Researcher: The target is a DUF2187 domain-containing protein from Metabacillus.

Target sequence: MHKEQPHSVTTVDYKRIDDNKCFVEVKGYDAILGSEFKGVIKFLNGEPFGDIIHPLNSSLSPDCRVFVTTYLITKYNEGEYN

Starting antibody Fv, numbered sequentially along each chain: VH: EVKLHQSGAELVNPGASVKISCKAPGYSFTRGNMEWVKQRPGHGLEWIGEIRLRNGKTNYNEKFKDKATFTADTSSNTAYMQLSSLTSDDSAVYYCAKKGFRYWGQGTTVTVSS VL: DIELTQSPSSMYASLGERVTITCKASQDIDGDLNWFQQKPGKSPKTLIYHADYLHDGVPSRFSGSGSGQDYSLIISSLEFEDMGIYYCLQIHGNSRTFGGGTKLELK

Here is the predicted structure of the unmutated complex.
């Protein structure tokens, strides 16, 4: 019996620069690719940017990219990176 | 698609004030800043400043800090820019923009009579 | 303030040509740069945000690239509706600065 590990992501650290900008370090697991990942995300004016969530250039599977992006926006809106 | 709707054109006398409105969709109104931009005919684009919609904190281009005043009304999902002590140099098209300038209003033409 | 030098100020190009417009910042802006198209009498329309993110509904012939101080907007195969004026904008730090614009005309 094979147990698949689901997509996962956690915040490793964050640093707020000012009211408009913060950096968030994450790590996680891409269940479709079967590999771990880590990356740094810039929040600028409430929007996240970074290589691992880039819609065209991300090395993550499309499902995992969306999963990570959703996690980041949720944490940001909940005030977790204040 | 985020649609920003600005108030209509204004023809005003020198020395007067004008208040331009910019209405945004309510579901994300307080997220981020509202930006304001000036464009005179034959000139490029000039940033006037911004207001953080969550808390009303303003950040003005130094060139415009004695000219422009930003406010916002979250109950109506509308941001405002008041331009004071109008001169002919204030004749321009004024834009609002949101979400890091990804979405722009249609523009409001202000004409200051001579 | 961060200065943007946009090049060229104007250009002619033929249908189907690859067009490249550049924008150089006076300091490293970490990809905090957007590209816009403006047609006469119309508001600016966003093409590219954060250096290389394609805005929803923009044709895939448009792309952006660059990092640090040097950024480019690329049209892979010019179409008639691509005529207009193109601007870059930096949103790094607490100020916002537009490039001087590039007028793109059909040859």
């Amino acid at each position: 019996m094979h147990k698949e590990q689901p997509h996962s992501v956690t915040t490793v650290d964050y640093k707020r620069i000012d009211d408009n900008k913060c950096f968030v370090e994450v790590k996680g697991y891409d269940a479709i690719l079967g590999s771990e990942f880590k990356g740094v995300i810039k929040f600028l004016n409430g929007e996240p940017f970074g290589d691992i969530i880039h819609p065209l250039n991300s090395s993550l599977s499309p499902d995992c990219r969306v999963f990570v992006t959703t996690y980041l926006i949720t944490k940001y809106n909940e005030g977790e990176y204040n | 698609e985020v649609k920003l709707h600005q108030s209509g054109a204004e023809l005003v006398n020198p020395g007067a004030s004008v208040k331009i409105s910019c209405k945004a969709p309510g579901y994300s109104f307080t997220r981020g800043n509202m930006e304001w931009v000036k464009q005179r005919p034959g000139h490029g684009l000039e940033w006037i400043g911004e207001i953080r919609l969550r808390n009303g904190k303003t950040n003005y281009n130094e060139k415009f800090k004695d000219k422009a005043t930003f406010t916002a009304d979250t109950s109506s999902n509308t941001a405002y820019m008041q331009l004071s002590s109008l001169t002919s140099d204030d004749s321009a098209v004024y834009y609002c923009a949101k979400k890091g300038f990804r979405y722009w209003g249609q523009g409001t033409t202000v004409t200051v009579s001579s | 303030d961060i200065e943007l030098t946009q090049s060229p100020s104007s250009m002619y190009a033929s249908l189907g040509e690859r067009v490249t417009i550049t924008c150089k910042a006076s300091q490293d802006i970490d990809g905090d740069l957007n590209w816009f198209q403006q047609k006469p009498g119309k508001s600016p329309k966003t093409l590219i945000y954060h250096a290389d993110y394609l805005h929803d509904g923009v044709p895939s012939r448009f792309s952006g690239s660059g990092s640090g101080q040097d950024y480019s907007l690329i049209i892979s195969s010019l179409e008639f509706e691509d005529m207009g004026i193109y601007y870059c904008l930096q949103i790094h730090g607490n100020s916002r600065t537009f490039g001087g614009g590039t007028k793109l005309e059909l040859k």

Modeller: All structures and effects here come from structure prediction, with no binding measurements behind them.

Researcher: What happens with heavy-chain G100→M + light-chain D30→Y?

Modeller: Predicted binding is greatly reduced. Methionine in CDR-H3 rests against target N45, which glycine only grazed. In CDR-L1, tyrosine keeps the backbone hydrogen bond to target K42 but cannot reproduce aspartate's salt bridge. The bridge between heavy-chain K57 and target D19 also disappears. Lost charge pairing is a plausible cause, though neither substitution is isolated.

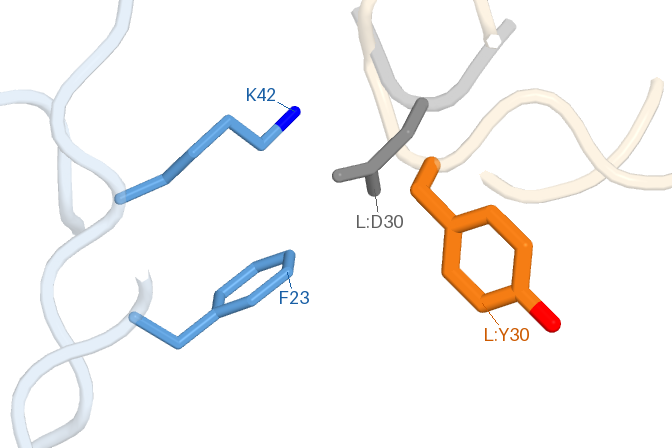
Light-chain D30→Y near target F23 and K42, with the old side chain in gray, the new one in orange and target residues in blue. In every panel, a dashed line is a polar contact in that particular model; only those that persist from model to model count as bonds in the text.

Researcher: And light-chain D32→N?

Modeller: It is predicted to be strongly deleterious. This CDR-L1 aspartate forms salt bridges with target K21 and K42 and lies against L44, whereas the asparagine design cannot be placed on the target with confidence. The side chains are nearly the same shape, so the negative charge is probably what matters.

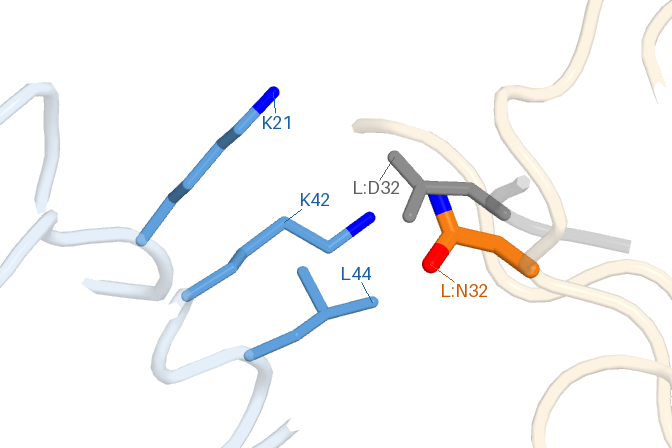
Light-chain D32→N with target K21, K42 and L44.

Researcher: How does light-chain H50→Y fare?

Modeller: It is a predicted loss. The CDR-L2 histidine hydrogen-bonds to target K42 and leans on target F49. Tyrosine touches both but loses the bond, which suggests that aromatic contact cannot make up for a well-placed ring nitrogen.

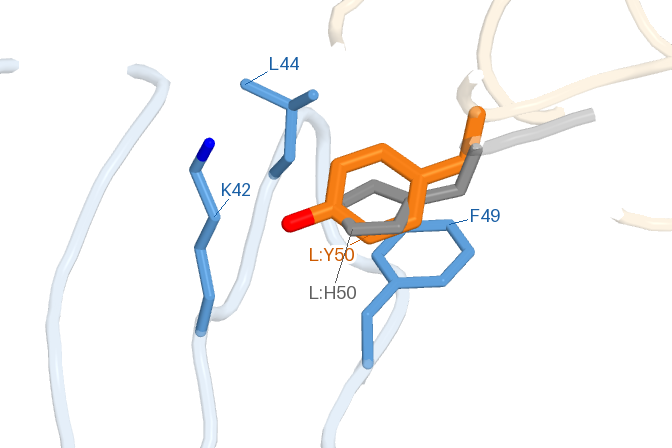
Light-chain H50→Y with target K42, L44 and F49.

Researcher: What about light-chain Y53→D + S95→P?

Modeller: The pair is predicted to weaken binding. Y53 in CDR-L2 covers target F49, H54 and P55 and hydrogen-bonds to the backbone of G50. Aspartate offers only a hydrogen bond to H54, while light-chain D52 loses one to that same residue. Position 95 in CDR-L3 makes no lasting contact either way. I suspect the missing ring, though proline could also affect its loop.

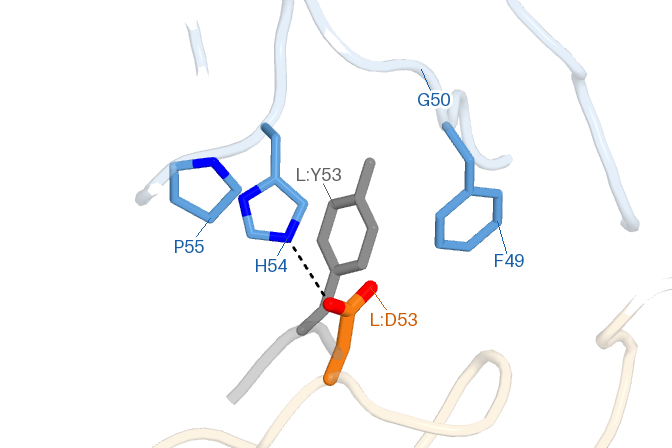
Light-chain Y53→D with target F49, G50, H54 and P55.

Researcher: What comes of heavy-chain R31→H + light-chain H50→F?

Modeller: A large predicted loss, with no reliable placement of the antibody. R31 in CDR-H1 only brushed target I73 and N77. Phenylalanine cannot make histidine's hydrogen bond to target K42, which fits the tyrosine result, but the heavy-chain substitution may share the blame.

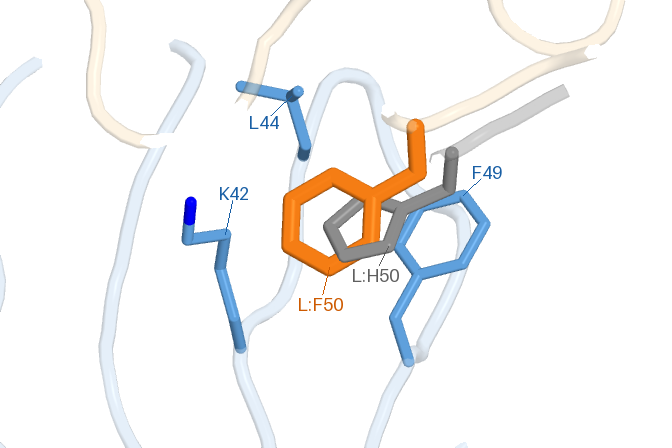
Light-chain H50→F with target K42, L44 and F49.

Researcher: Suppose we combine light-chain D30→L + D32→N.

Modeller: Predicted binding falls sharply, and the binding arrangement becomes uncertain. Both acids facing the target's K21 and K42 patch are gone. D32→N has a similarly severe effect alone, so we learn little about leucine itself.

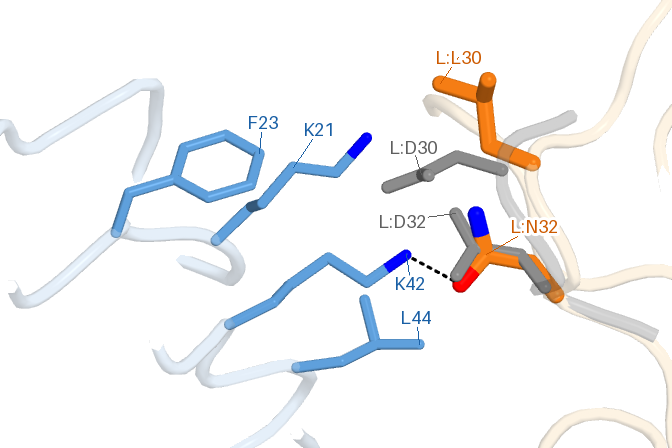
Light-chain D30→L + D32→N with target K21, F23, K42 and L44.

Researcher: And light-chain D32→V + H50→Y?

Modeller: That design is predicted to be strongly deleterious, again without a trustworthy complex. Valine might suit neighbouring target L44, but it cannot pair with the lysines. The loss exceeds that of H50→Y alone, pointing once more to the aspartate.

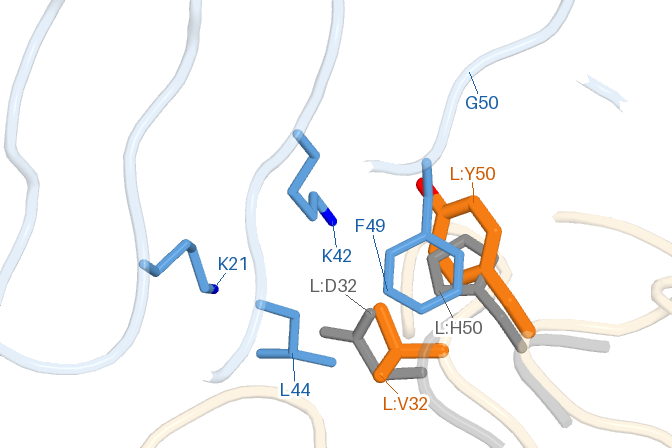
Light-chain D32→V + H50→Y with target K21, K42, L44, F49 and G50.

Researcher: What does heavy-chain R31→I + light-chain Y53→P do?

Modeller: Predicted binding is reduced. Isoleucine settles against N77 in a target helix. Proline, however, reaches only target P55, giving up tyrosine's contacts with F49, G50 and H54. The smaller footprint may outweigh the new contact.

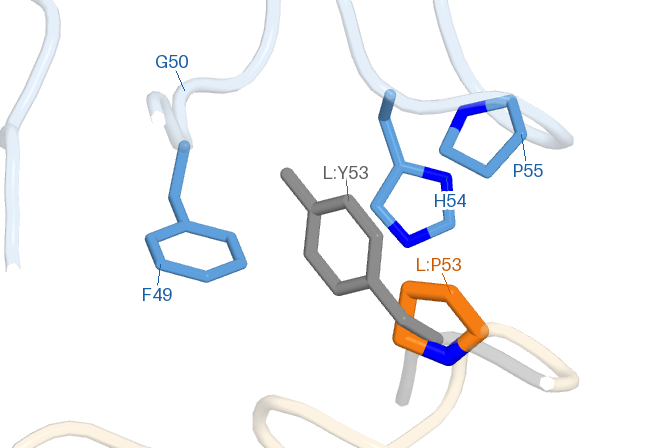
Light-chain Y53→P with target F49, G50, H54 and P55.

Researcher: How about heavy-chain R102→S + light-chain G93→E?

Modeller: Together they are predicted to weaken binding. Serine in CDR-H3 loses arginine's faint contact with target E47. Glutamate in CDR-L3 just reaches target D18 and N20, and light-chain N94 gains a hydrogen bond to N20. These contacts do not explain the loss well, although removing a positive charge and adding a negative one near target acids could be unfavorable.

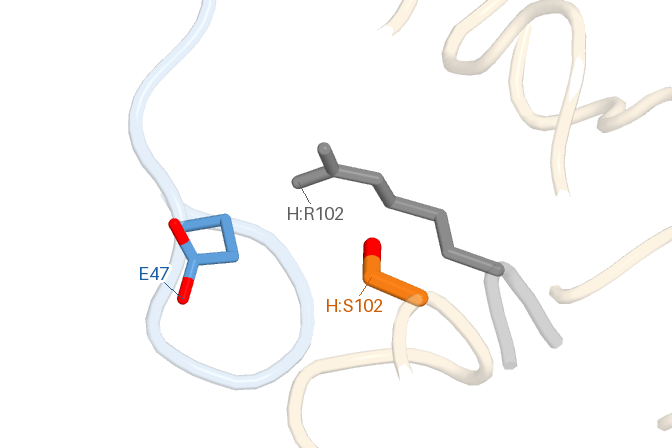
Heavy-chain R102→S with target E47.

Researcher: What is the effect of light-chain R96→L?

Modeller: It is predicted to be roughly neutral. The CDR-L3 arginine only skims target N20 and N45, and leucine makes no steady contact. Heavy-chain N33 picks up a hydrogen bond to N45. The arginine seems to contribute little here, and the starting sequence remains the working design.

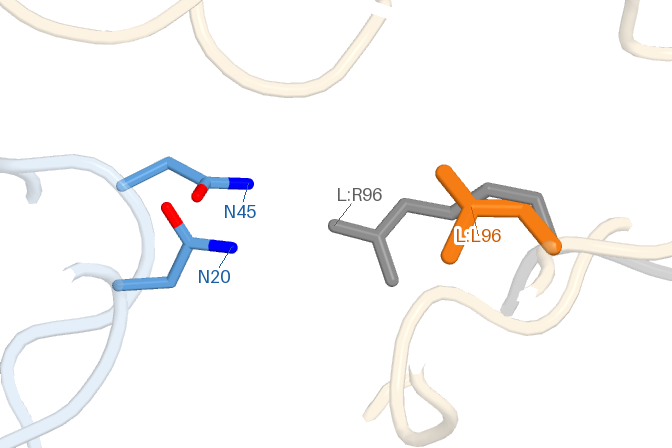
Light-chain R96→L with target N20 and N45.

Researcher: And light-chain Y53→W?

Modeller: Predicted binding is improved. Tryptophan gives up the hydrogen bond to the target's G50 backbone but spreads across F49, G50, I53, H54 and P55. Light-chain H50 also gains packing against target K42. A broader ring seems to suit this surface where a strand runs into a loop, consistent with the losses in designs with smaller residues here. This becomes the working design.

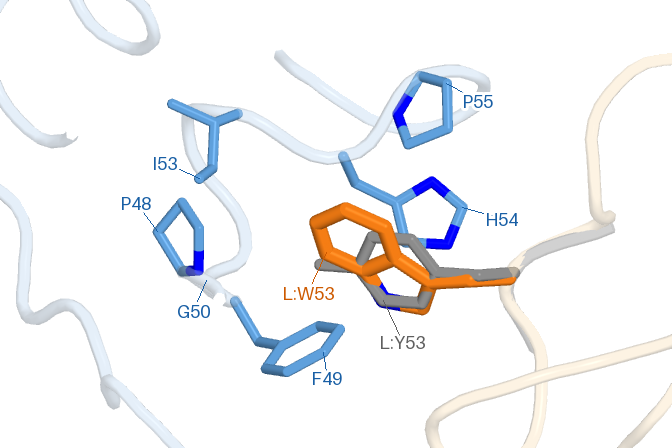
Light-chain Y53→W with target P48, F49, G50, I53, H54 and P55.

Researcher: On that background, what about light-chain Y49→F + D52→T?

Modeller: The pair is predicted to be deleterious. At framework position 49, phenylalanine meets target F49 as tyrosine did. In CDR-L2, threonine hydrogen-bonds to target H54 as aspartate did. With those contacts preserved, the reason for the loss is unclear.

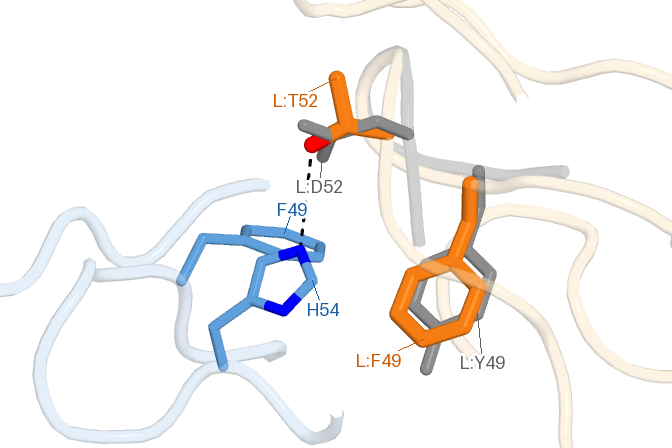
Light-chain Y49→F + D52→T with target F49 and H54.

Researcher: What do light-chain N94→S + R96→Y give?

Modeller: A predicted gain. In the working design, R96 hydrogen-bonds to target N45, while tyrosine bonds to both N20 and N45. Its hydroxyl can donate and accept, a good match for asparagine amides. Heavy-chain E50 also gains a bond to N20. Position 94 has no persistent contact before or after, so tyrosine is the likelier contributor, but it is not isolated. Both substitutions join the working design.

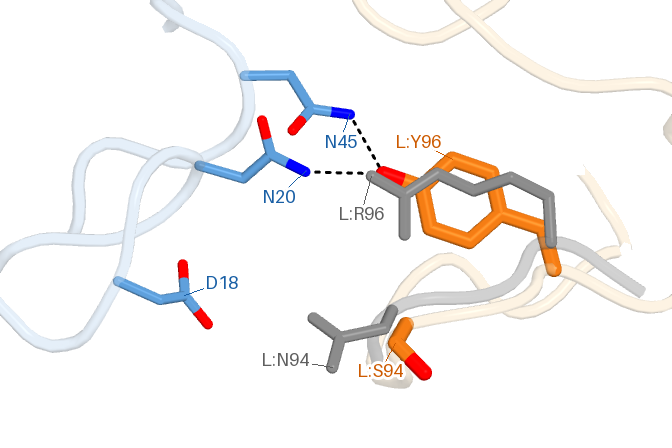
Light-chain N94→S + R96→Y with target D18, N20 and N45.

Researcher: And heavy-chain G100→N + F101→T?

Modeller: They are predicted to strengthen binding. Where glycine had no stable contact, asparagine hydrogen-bonds to target N45, E47 and the backbone of L44. Position 101 stays out of steady contact. There is a trade: heavy-chain N33 switches from target N20 to N45, heavy-chain E50 loses its bond to N20, and heavy-chain R52 loses its bond to the target's D19 backbone. The new polar network probably outweighs this, though threonine may help shape CDR-H3. Both carry forward.

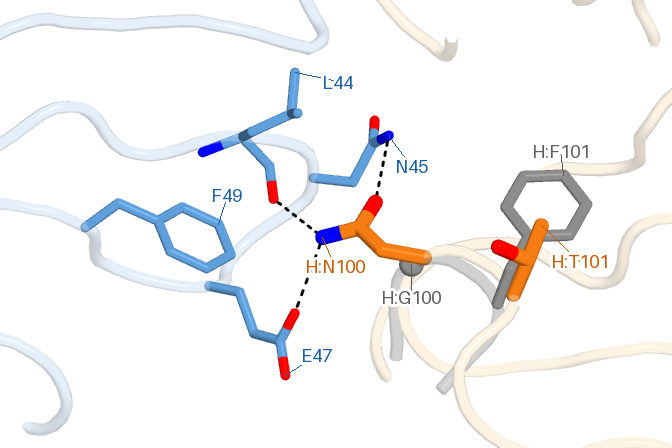
Heavy-chain G100→N + F101→T with target L44, N45, E47 and F49.

Researcher: How does heavy-chain R52→Y + N100→Y compare?

Modeller: Predicted binding is much reduced. In CDR-H2, tyrosine stays against target D19 but lacks arginine's hydrogen bond to N20. At position 100, tyrosine reaches target F49 at the expense of the bonds to L44, N45 and E47, and heavy-chain K99 loses its packing against E47. Rings appear to be poor replacements for these polar contacts, though their separate costs are unknown.

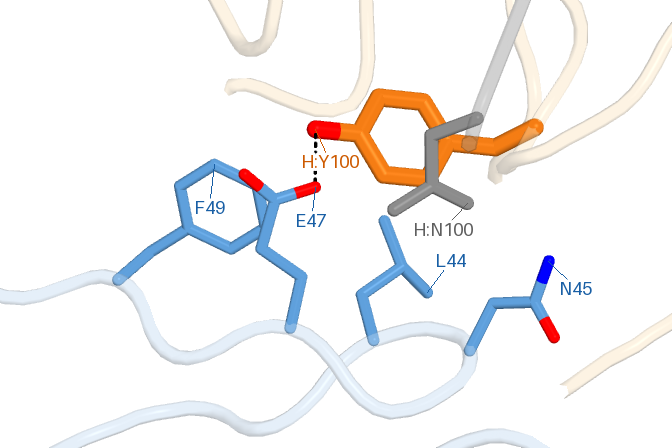
Heavy-chain N100→Y with target L44, N45, E47 and F49.

Researcher: What about light-chain H50→I + W53→V?

Modeller: This is a large predicted loss. Isoleucine retains target F49 but lets go of K42. Valine keeps target H54 and P55 but no longer covers F49 or I53, and light-chain D52 loses its backbone bond to H54. Heavy-chain hydrogen bonds to target D19 and N20 return, apparently too little to offset the weakened CDR-L2 contacts.

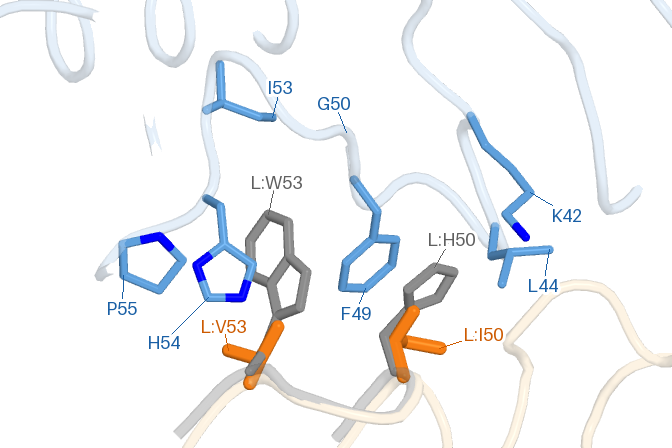
Light-chain H50→I + W53→V with target K42, L44, F49, G50, I53, H54 and P55.

Researcher: And heavy-chain K99→F?

Modeller: It is predicted to weaken binding. The CDR-H3 lysine lies along target E47 and forms a salt bridge with it. Phenylalanine keeps only the packing, and heavy-chain N100 loses its bond to E47 too. Heavy-chain R31 forms a replacement bridge, but the glutamate seems better served by the lysine.

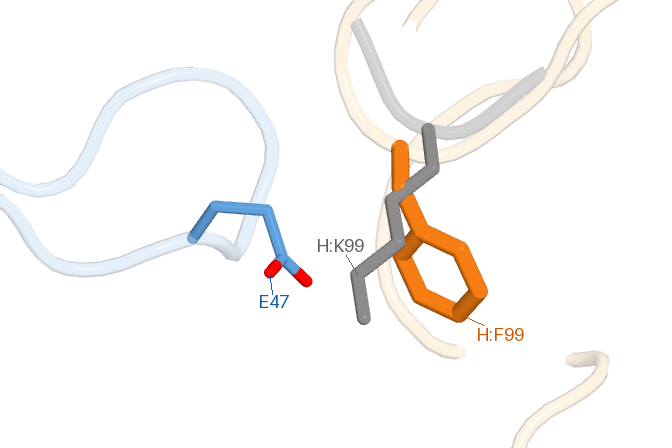
Heavy-chain K99→F with target E47.

Researcher: What happens with light-chain D32→F + W53→K?

Modeller: Predicted binding drops steeply, and no dependable complex emerges. Phenylalanine removes the charge that pairs with target K21 and K42, while lysine removes the ring covering target F49, I53, H54 and P55. Either could be costly, judging by earlier designs.

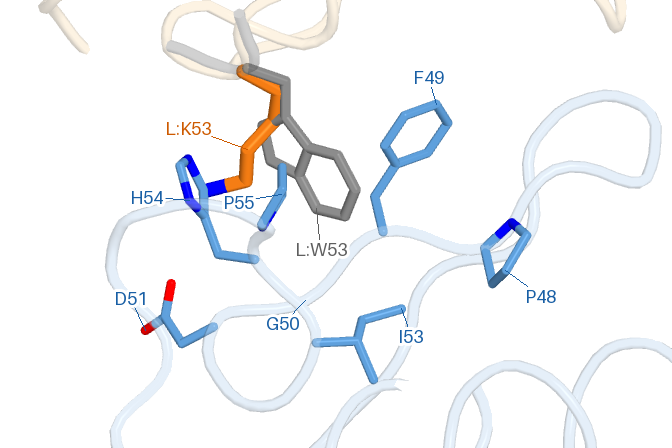
Light-chain W53→K, laid onto the earlier design's pose, with target P48, F49, G50, D51, I53, H54 and P55.

Researcher: Which design is best overall?

Modeller: The one carrying light-chain Y53→W + N94→S + R96→Y and heavy-chain G100→N + F101→T. Its predicted binding is far better than that of the starting design, and its interface is modelled with confidence.

Final sequence: VH: EVKLHQSGAELVNPGASVKISCKAPGYSFTRGNMEWVKQRPGHGLEWIGEIRLRNGKTNYNEKFKDKATFTADTSSNTAYMQLSSLTSDDSAVYYCAKKNTRYWGQGTTVTVSS VL: DIELTQSPSSMYASLGERVTITCKASQDIDGDLNWFQQKPGKSPKTLIYHADWLHDGVPSRFSGSGSGQDYSLIISSLEFEDMGIYYCLQIHGSSYTFGGGTKLELK

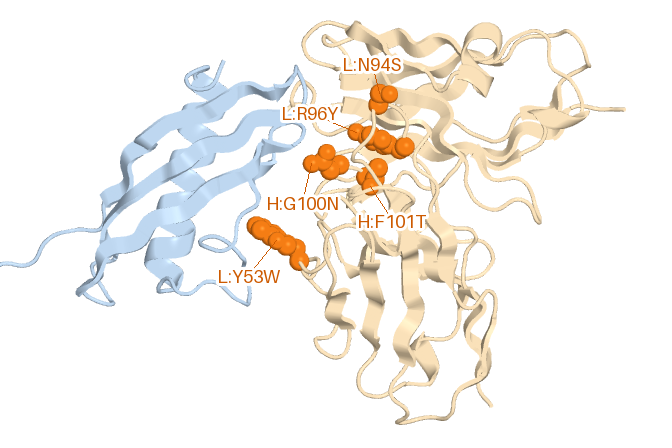
The final complex, with the target in pale blue, the antibody in pale orange and side chains that differ from the start as orange spheres.

Researcher: So what does this target want from a binder?

Modeller: At target K21 and K42, the predictions favor acids, most clearly light-chain D32, with D30 alongside and light-chain H50 supplying a hydrogen bond. Across target F49, I53, H54 and P55, they favor a broad aromatic, light-chain W53, supported by Y49 and D52.

Around target N45 and E47, they favor polar and positive partners: heavy-chain N33, N100, K99 and R102, the last two forming salt bridges with E47 in the final design. Heavy-chain K57 and R52 serve target D19 and N20. Light-chain Y96 arrived with a predicted gain, although its hydrogen bonds are not among the final design's main contacts.

The predictions argue against neutralizing the CDR-L1 acids, shrinking the ring at light-chain 53, or trading the polar contacts of light-chain H50 and heavy-chain K99 and N100 for hydrophobic bulk.